# Designing a minibinder for an Actinomycetota hemerythrin

The target is a hemerythrin from Actinomycetota, and the sequence shown may be one domain of the protein. The site lies toward its C-terminal end, on a largely nonpolar helical stretch, the loop leading into it and part of an earlier helix.

Target sequence: MGHGADVIEELMCDHREVDDLFSAIERTAPALDRQTLAEQLTIELVRHAVAEEEHLYPAIREHFPDGELIADKELADHARVERMLKDLEGVDGAGLEFDRRIAELRAEVTAHVWDEEQNLFPRLRQGCSPEDLHRLGDKVRRAKKFAPTRPHPGAPGTPPAGRLPAPVTGLVDRARDFVSGRGR

Starting binder, 69 residues: DELEFSPETIRLFLELSKKLGKRADEDAFLKFAIEGAFQVLDPDLSDDEKIKKIKKVFKRYRRKYKKRR

The binder meets the site with its N-terminal loop, helix 1 and helix 2. All structures here are computed, as is every verdict on whether a mutation strengthens, weakens or maintains binding; nothing is measured. Each design is compared with the parent sequence, meaning the best one so far.

## The N-terminal loop and helix 2

Design 1. What does I34->E do in binder helix 2?

Result: The mutation is expected to help, and E34 enters the parent sequence. I34 touches target L164, while glutamate keeps that contact and also reaches target V172. The extra contact does not persist in later models, so a likelier explanation may be that an unbranched, polar side chain suits this helical position better than beta-branched isoleucine.

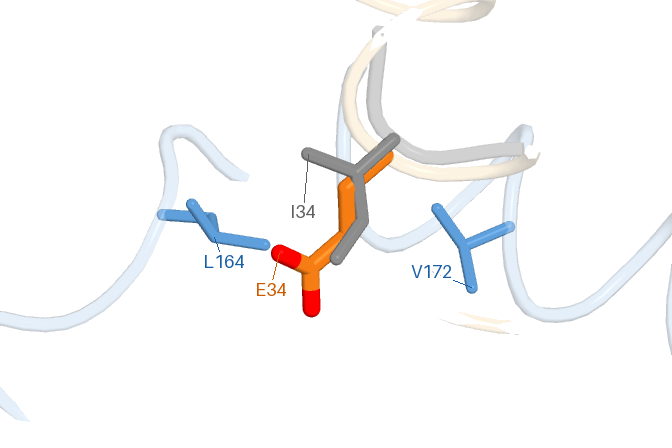
Binder mutation I34->E with target L164 and V172, showing the old side chain in gray, the new one in orange and target residues in blue. The close-ups each come from a single predicted structure, whose polar contacts are dashed; the description keeps to bonds found in a majority of the models.

Design 2. How does L3->P fare in the binder's N-terminal loop?

Result: The score is about the same, and L3 stays. Leucine makes a backbone hydrogen bond to target R142 and rests against target P167. Proline retains only a packing contact with R142, which suggests that the lost interactions contribute little.

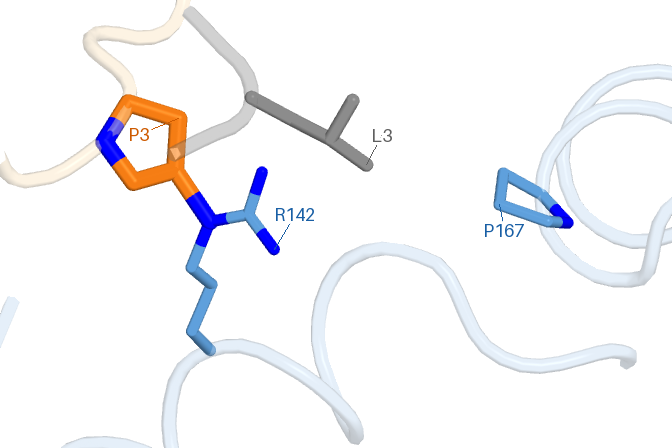
Binder mutation L3->P with target R142 and P167.

Design 3. What follows from F5->I, further along that loop?

Result: This design is superior by the score, so I5 joins E34 in the parent sequence. Both the old and new side chains lie against target F146. With isoleucine present, binder I10 also reaches F146, while binder L3 leaves target P167. The smaller side chain may let the loop and helix 1 gather more closely around the target's aromatic ring.

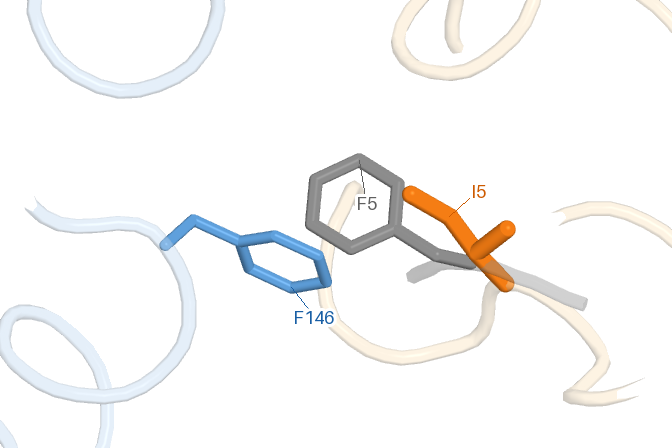
Binder mutation F5->I with target F146.

Design 4. Does L41->I matter in binder helix 2?

Result: Predicted binding is essentially unchanged, and the parent sequence keeps L41. Leucine spans target P167, V168 and L171, whereas its isomer touches only V168. The contacts do not explain why this loss costs so little.

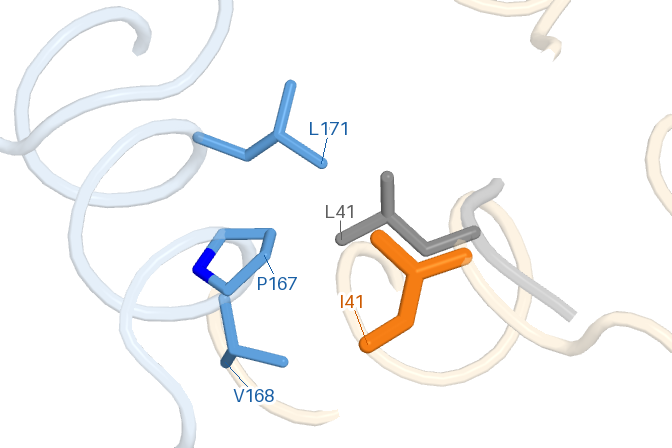
Binder mutation L41->I with target P167, V168 and L171.

Design 5. What is the effect of F38->Y, which adds a hydroxyl to a ring in binder helix 2?

Result: The mutation is expected to be neutral and is not carried forward. F38 covers target L164, P165 and V168. Tyrosine holds the last two and gives up L164, while binder K18 picks up target V179. The shared aromatic ring probably does most of the work.

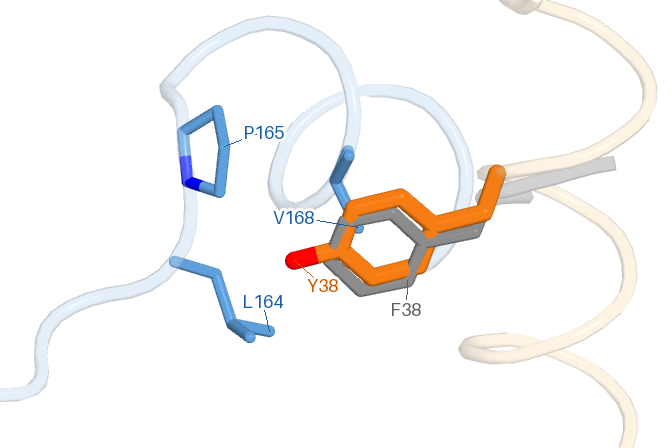
Binder mutation F38->Y with target L164, P165 and V168.

## The face against the target helix

Design 6. What happens with A33->L in binder helix 2?

Result: It is expected to hurt badly, and A33 remains. Alanine's methyl group sits against target V172, but with leucine the complex cannot be modelled reliably. The helices probably approach too closely here to admit a larger side chain.

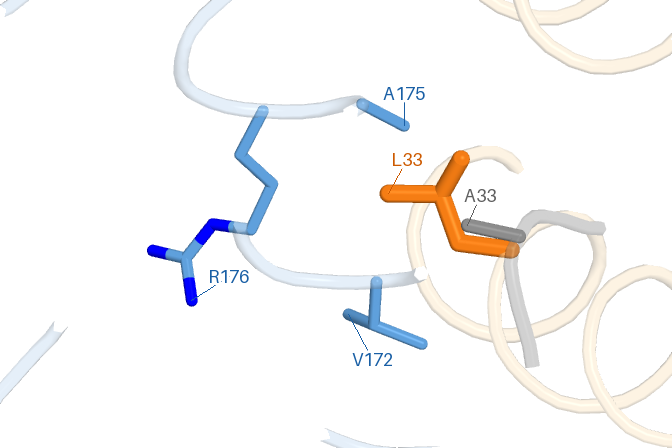
Binder mutation A33->L with target V172, A175 and R176.

Design 7. How does L14->V affect binder helix 1?

Result: The design is far inferior by the score and is dropped. In the parent sequence, L14 lies against target A175 and F178; the valine variant has no trustworthy placement on the target. Valine is shorter and less favorable in a helix, so it may fail to fill this space or may unsettle helix 1.

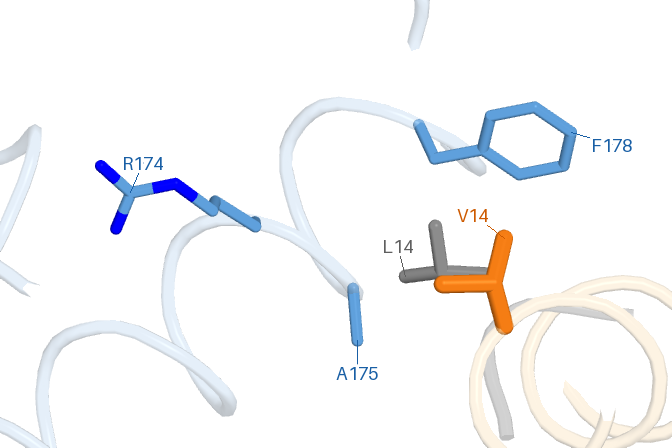
Binder mutation L14->V with target R174, A175 and F178.

Design 8. What comes of F29->H in binder helix 2?

Result: A large loss of binding is predicted, so F29 stays. Phenylalanine stretches across target A175, R176 and V179, while the histidine variant yields no convincing complex. Its smaller, more polar ring is presumably a poor match for this patch.

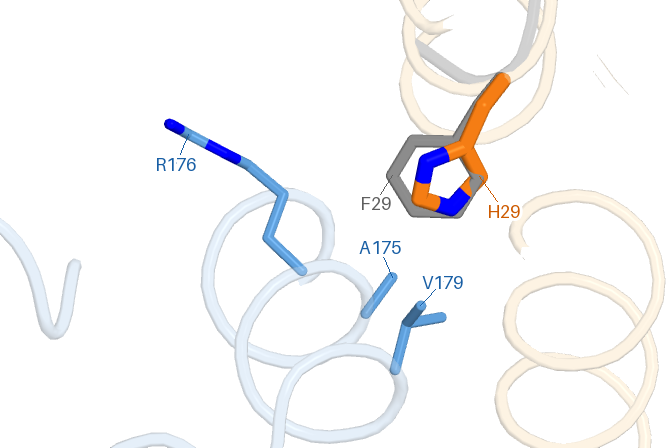
Binder mutation F29->H with target A175, R176 and V179, the variant overlaid on the parent's pose.

Design 9. How does the interface respond to A37->F in binder helix 2?

Result: This mutation is expected to hurt severely and is discarded. A37 nestles against target V168 and L171, and with phenylalanine the binder's position becomes uncertain. A37 is one helical turn from A33 on the same face, and a bulky ring here would plausibly force the two proteins apart.

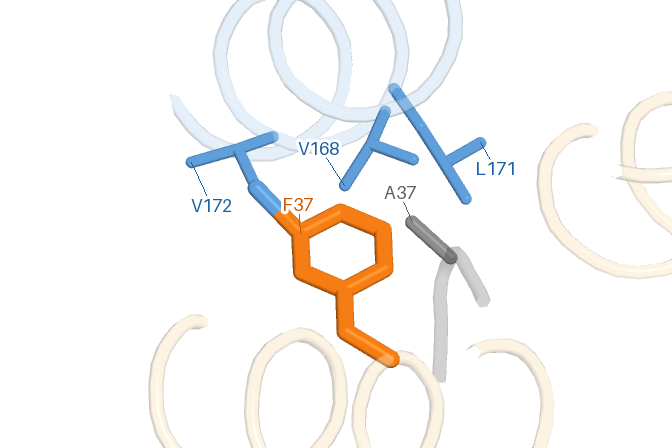
Binder mutation A37->F with target V168, L171 and V172.

Design 10. What does E34->P do to binder helix 2?

Result: By the score it is much inferior, and the parent sequence retains E34. Glutamate now touches only target L164, yet the proline variant gives no dependable binding pose. Proline lacks the amide hydrogen needed for helical hydrogen bonding, so the likely problem is distortion of the helix carrying binder A33 and A37.

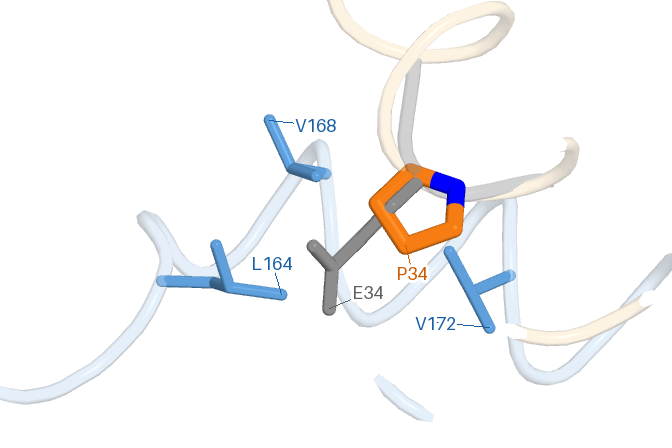
Binder mutation E34->P with target L164, V168 and V172.

Design 11. Where does L14->F leave binder helix 1?

Result: It scores about level with the parent sequence, which keeps L14. Phenylalanine preserves leucine's contacts with target A175 and F178 and adds target R174, while binder I10 loses touch with target F146. Taken with the valine result, this suggests that position 14 needs a nonpolar side chain with at least leucine's reach.

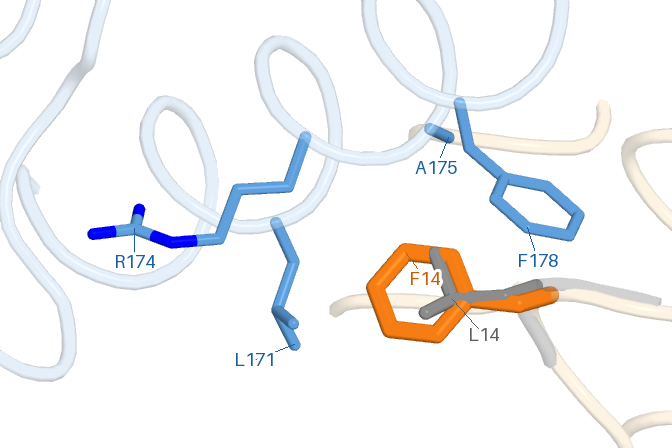
Binder mutation L14->F with target L171, R174, A175 and F178.

Design 12. What is the consequence of V40->P in binder helix 2?

Result: The mutation is expected to hurt greatly, so V40 is kept. Valine leans on target L171, but no reliable complex emerges with proline. As at position 34, a disrupted helix is a plausible cause, so this says little about the value of the valine contact itself.

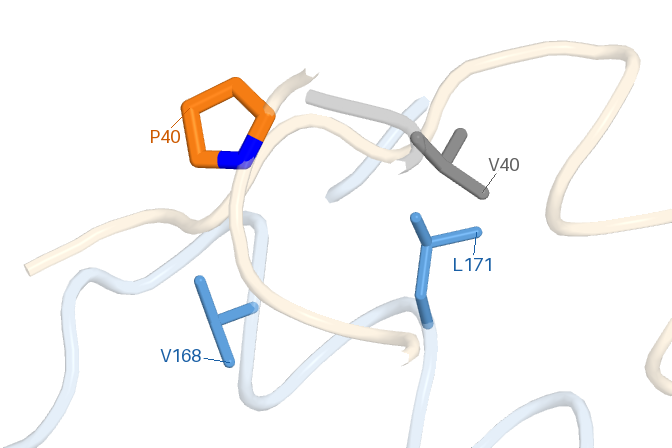
Binder mutation V40->P with target V168 and L171, the variant overlaid on the parent's pose.

Design 13. How does F29->W play out in binder helix 2?

Result: Tryptophan is markedly inferior by the score and is not adopted. It still meets target A175 and R176 but misses phenylalanine's contact with target V179, and binder L30 loses its contact with R176. Since both a smaller and a larger ring fare poorly, the patch appears to favor phenylalanine's particular size and wholly nonpolar ring.

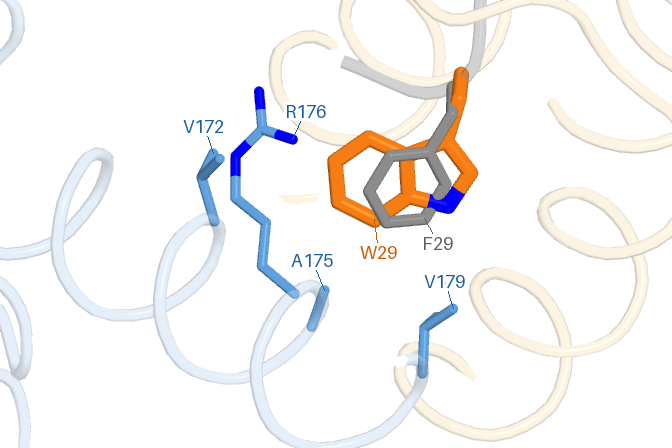
Binder mutation F29->W with target V172, A175, R176 and V179.

## The rim of the interface

Design 14. Does D1->Q at the binder's N terminus make a difference?

Result: No real change in binding is predicted, and D1 stays. Aspartate only grazes target R142, and glutamine has no consistent contact with the target. Any attraction between the aspartate and that arginine seems to count for little.

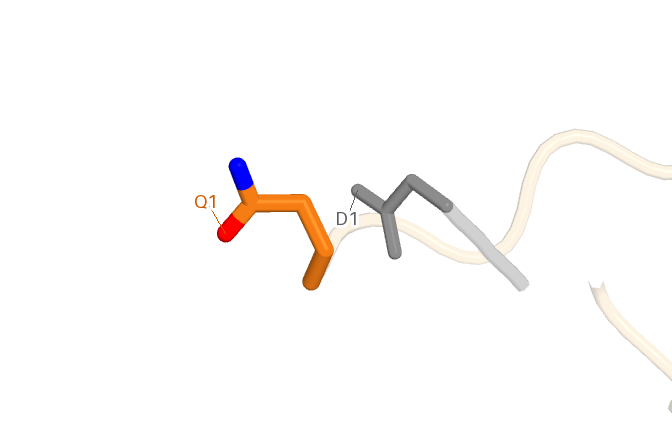
Binder mutation D1->Q, with the old binder overlaid on the new pose and no target residue near enough to draw.

Design 15. What about E34->Q, which removes a charge from binder helix 2?

Result: The two designs are comparable by the score, so E34 is retained. Glutamine touches target L164 just as glutamate does. The earlier gain over isoleucine therefore probably comes from shape, polarity or helix preference rather than from the negative charge.

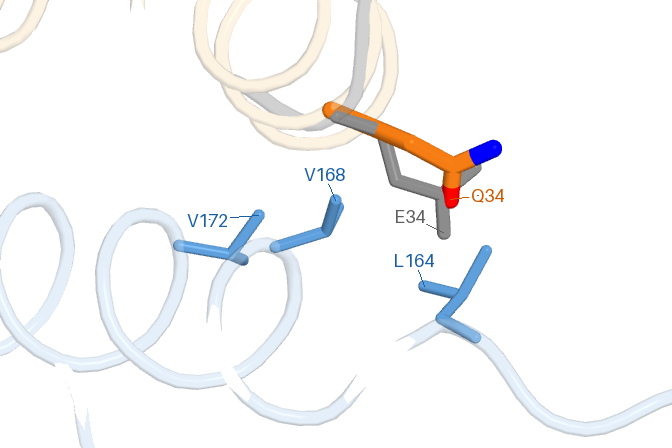
Binder mutation E34->Q with target L164, V168 and V172.

## The whole interface

The best design overall is design 3, which carries I34->E and F5->I. It is far superior to the starting binder by the score, and its interface is predicted with confidence.

Final binder: DELEISPETIRLFLELSKKLGKRADEDAFLKFAEEGAFQVLDPDLSDDEKIKKIKKVFKRYRRKYKKRR

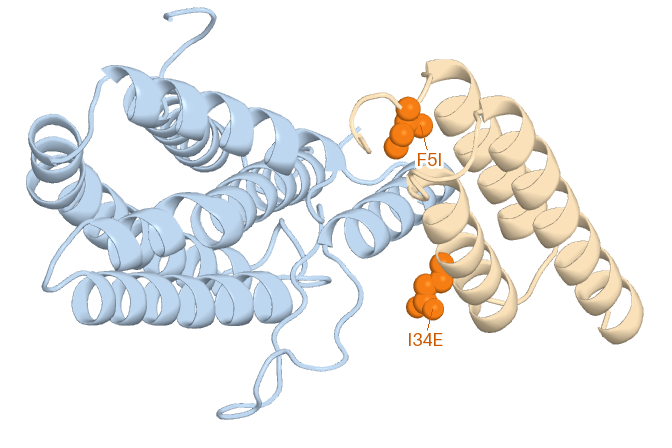
The final complex, with the target in pale blue, the binder in pale orange and the side chains that differ from the start as orange spheres.

## What this target wants from a binder

The predictions favor a closely fitted, mostly nonpolar face along the target helix from P167 to V179. Binder A33 and A37 sit against target V172, V168 and L171, and both appear to need small side chains. Phenylalanine is the favored ring at binder position 29, across target A175, R176 and V179. Binder position 14 takes leucine or phenylalanine against target A175 and F178. Binder F13, K18 and L30 also touch this helix, but they are not varied, so their requirements are unknown.

Around this core, the models allow more freedom. Binder position 38 accepts phenylalanine or tyrosine near target P165 and V168, and position 41 accepts leucine or isoleucine. Beside target L164, binder position 34 favors glutamate, with glutamine doing about as well. At target F146, isoleucine is preferred to phenylalanine at binder position 5, flanked by L3 and I10. Binder positions 1 and 3 are indifferent to the mutations tried.

The changes to avoid, according to the predictions, are bulk at binder positions 33 and 37, valine at 14, histidine or tryptophan at 29, and proline within helix 2 at 34 or 40.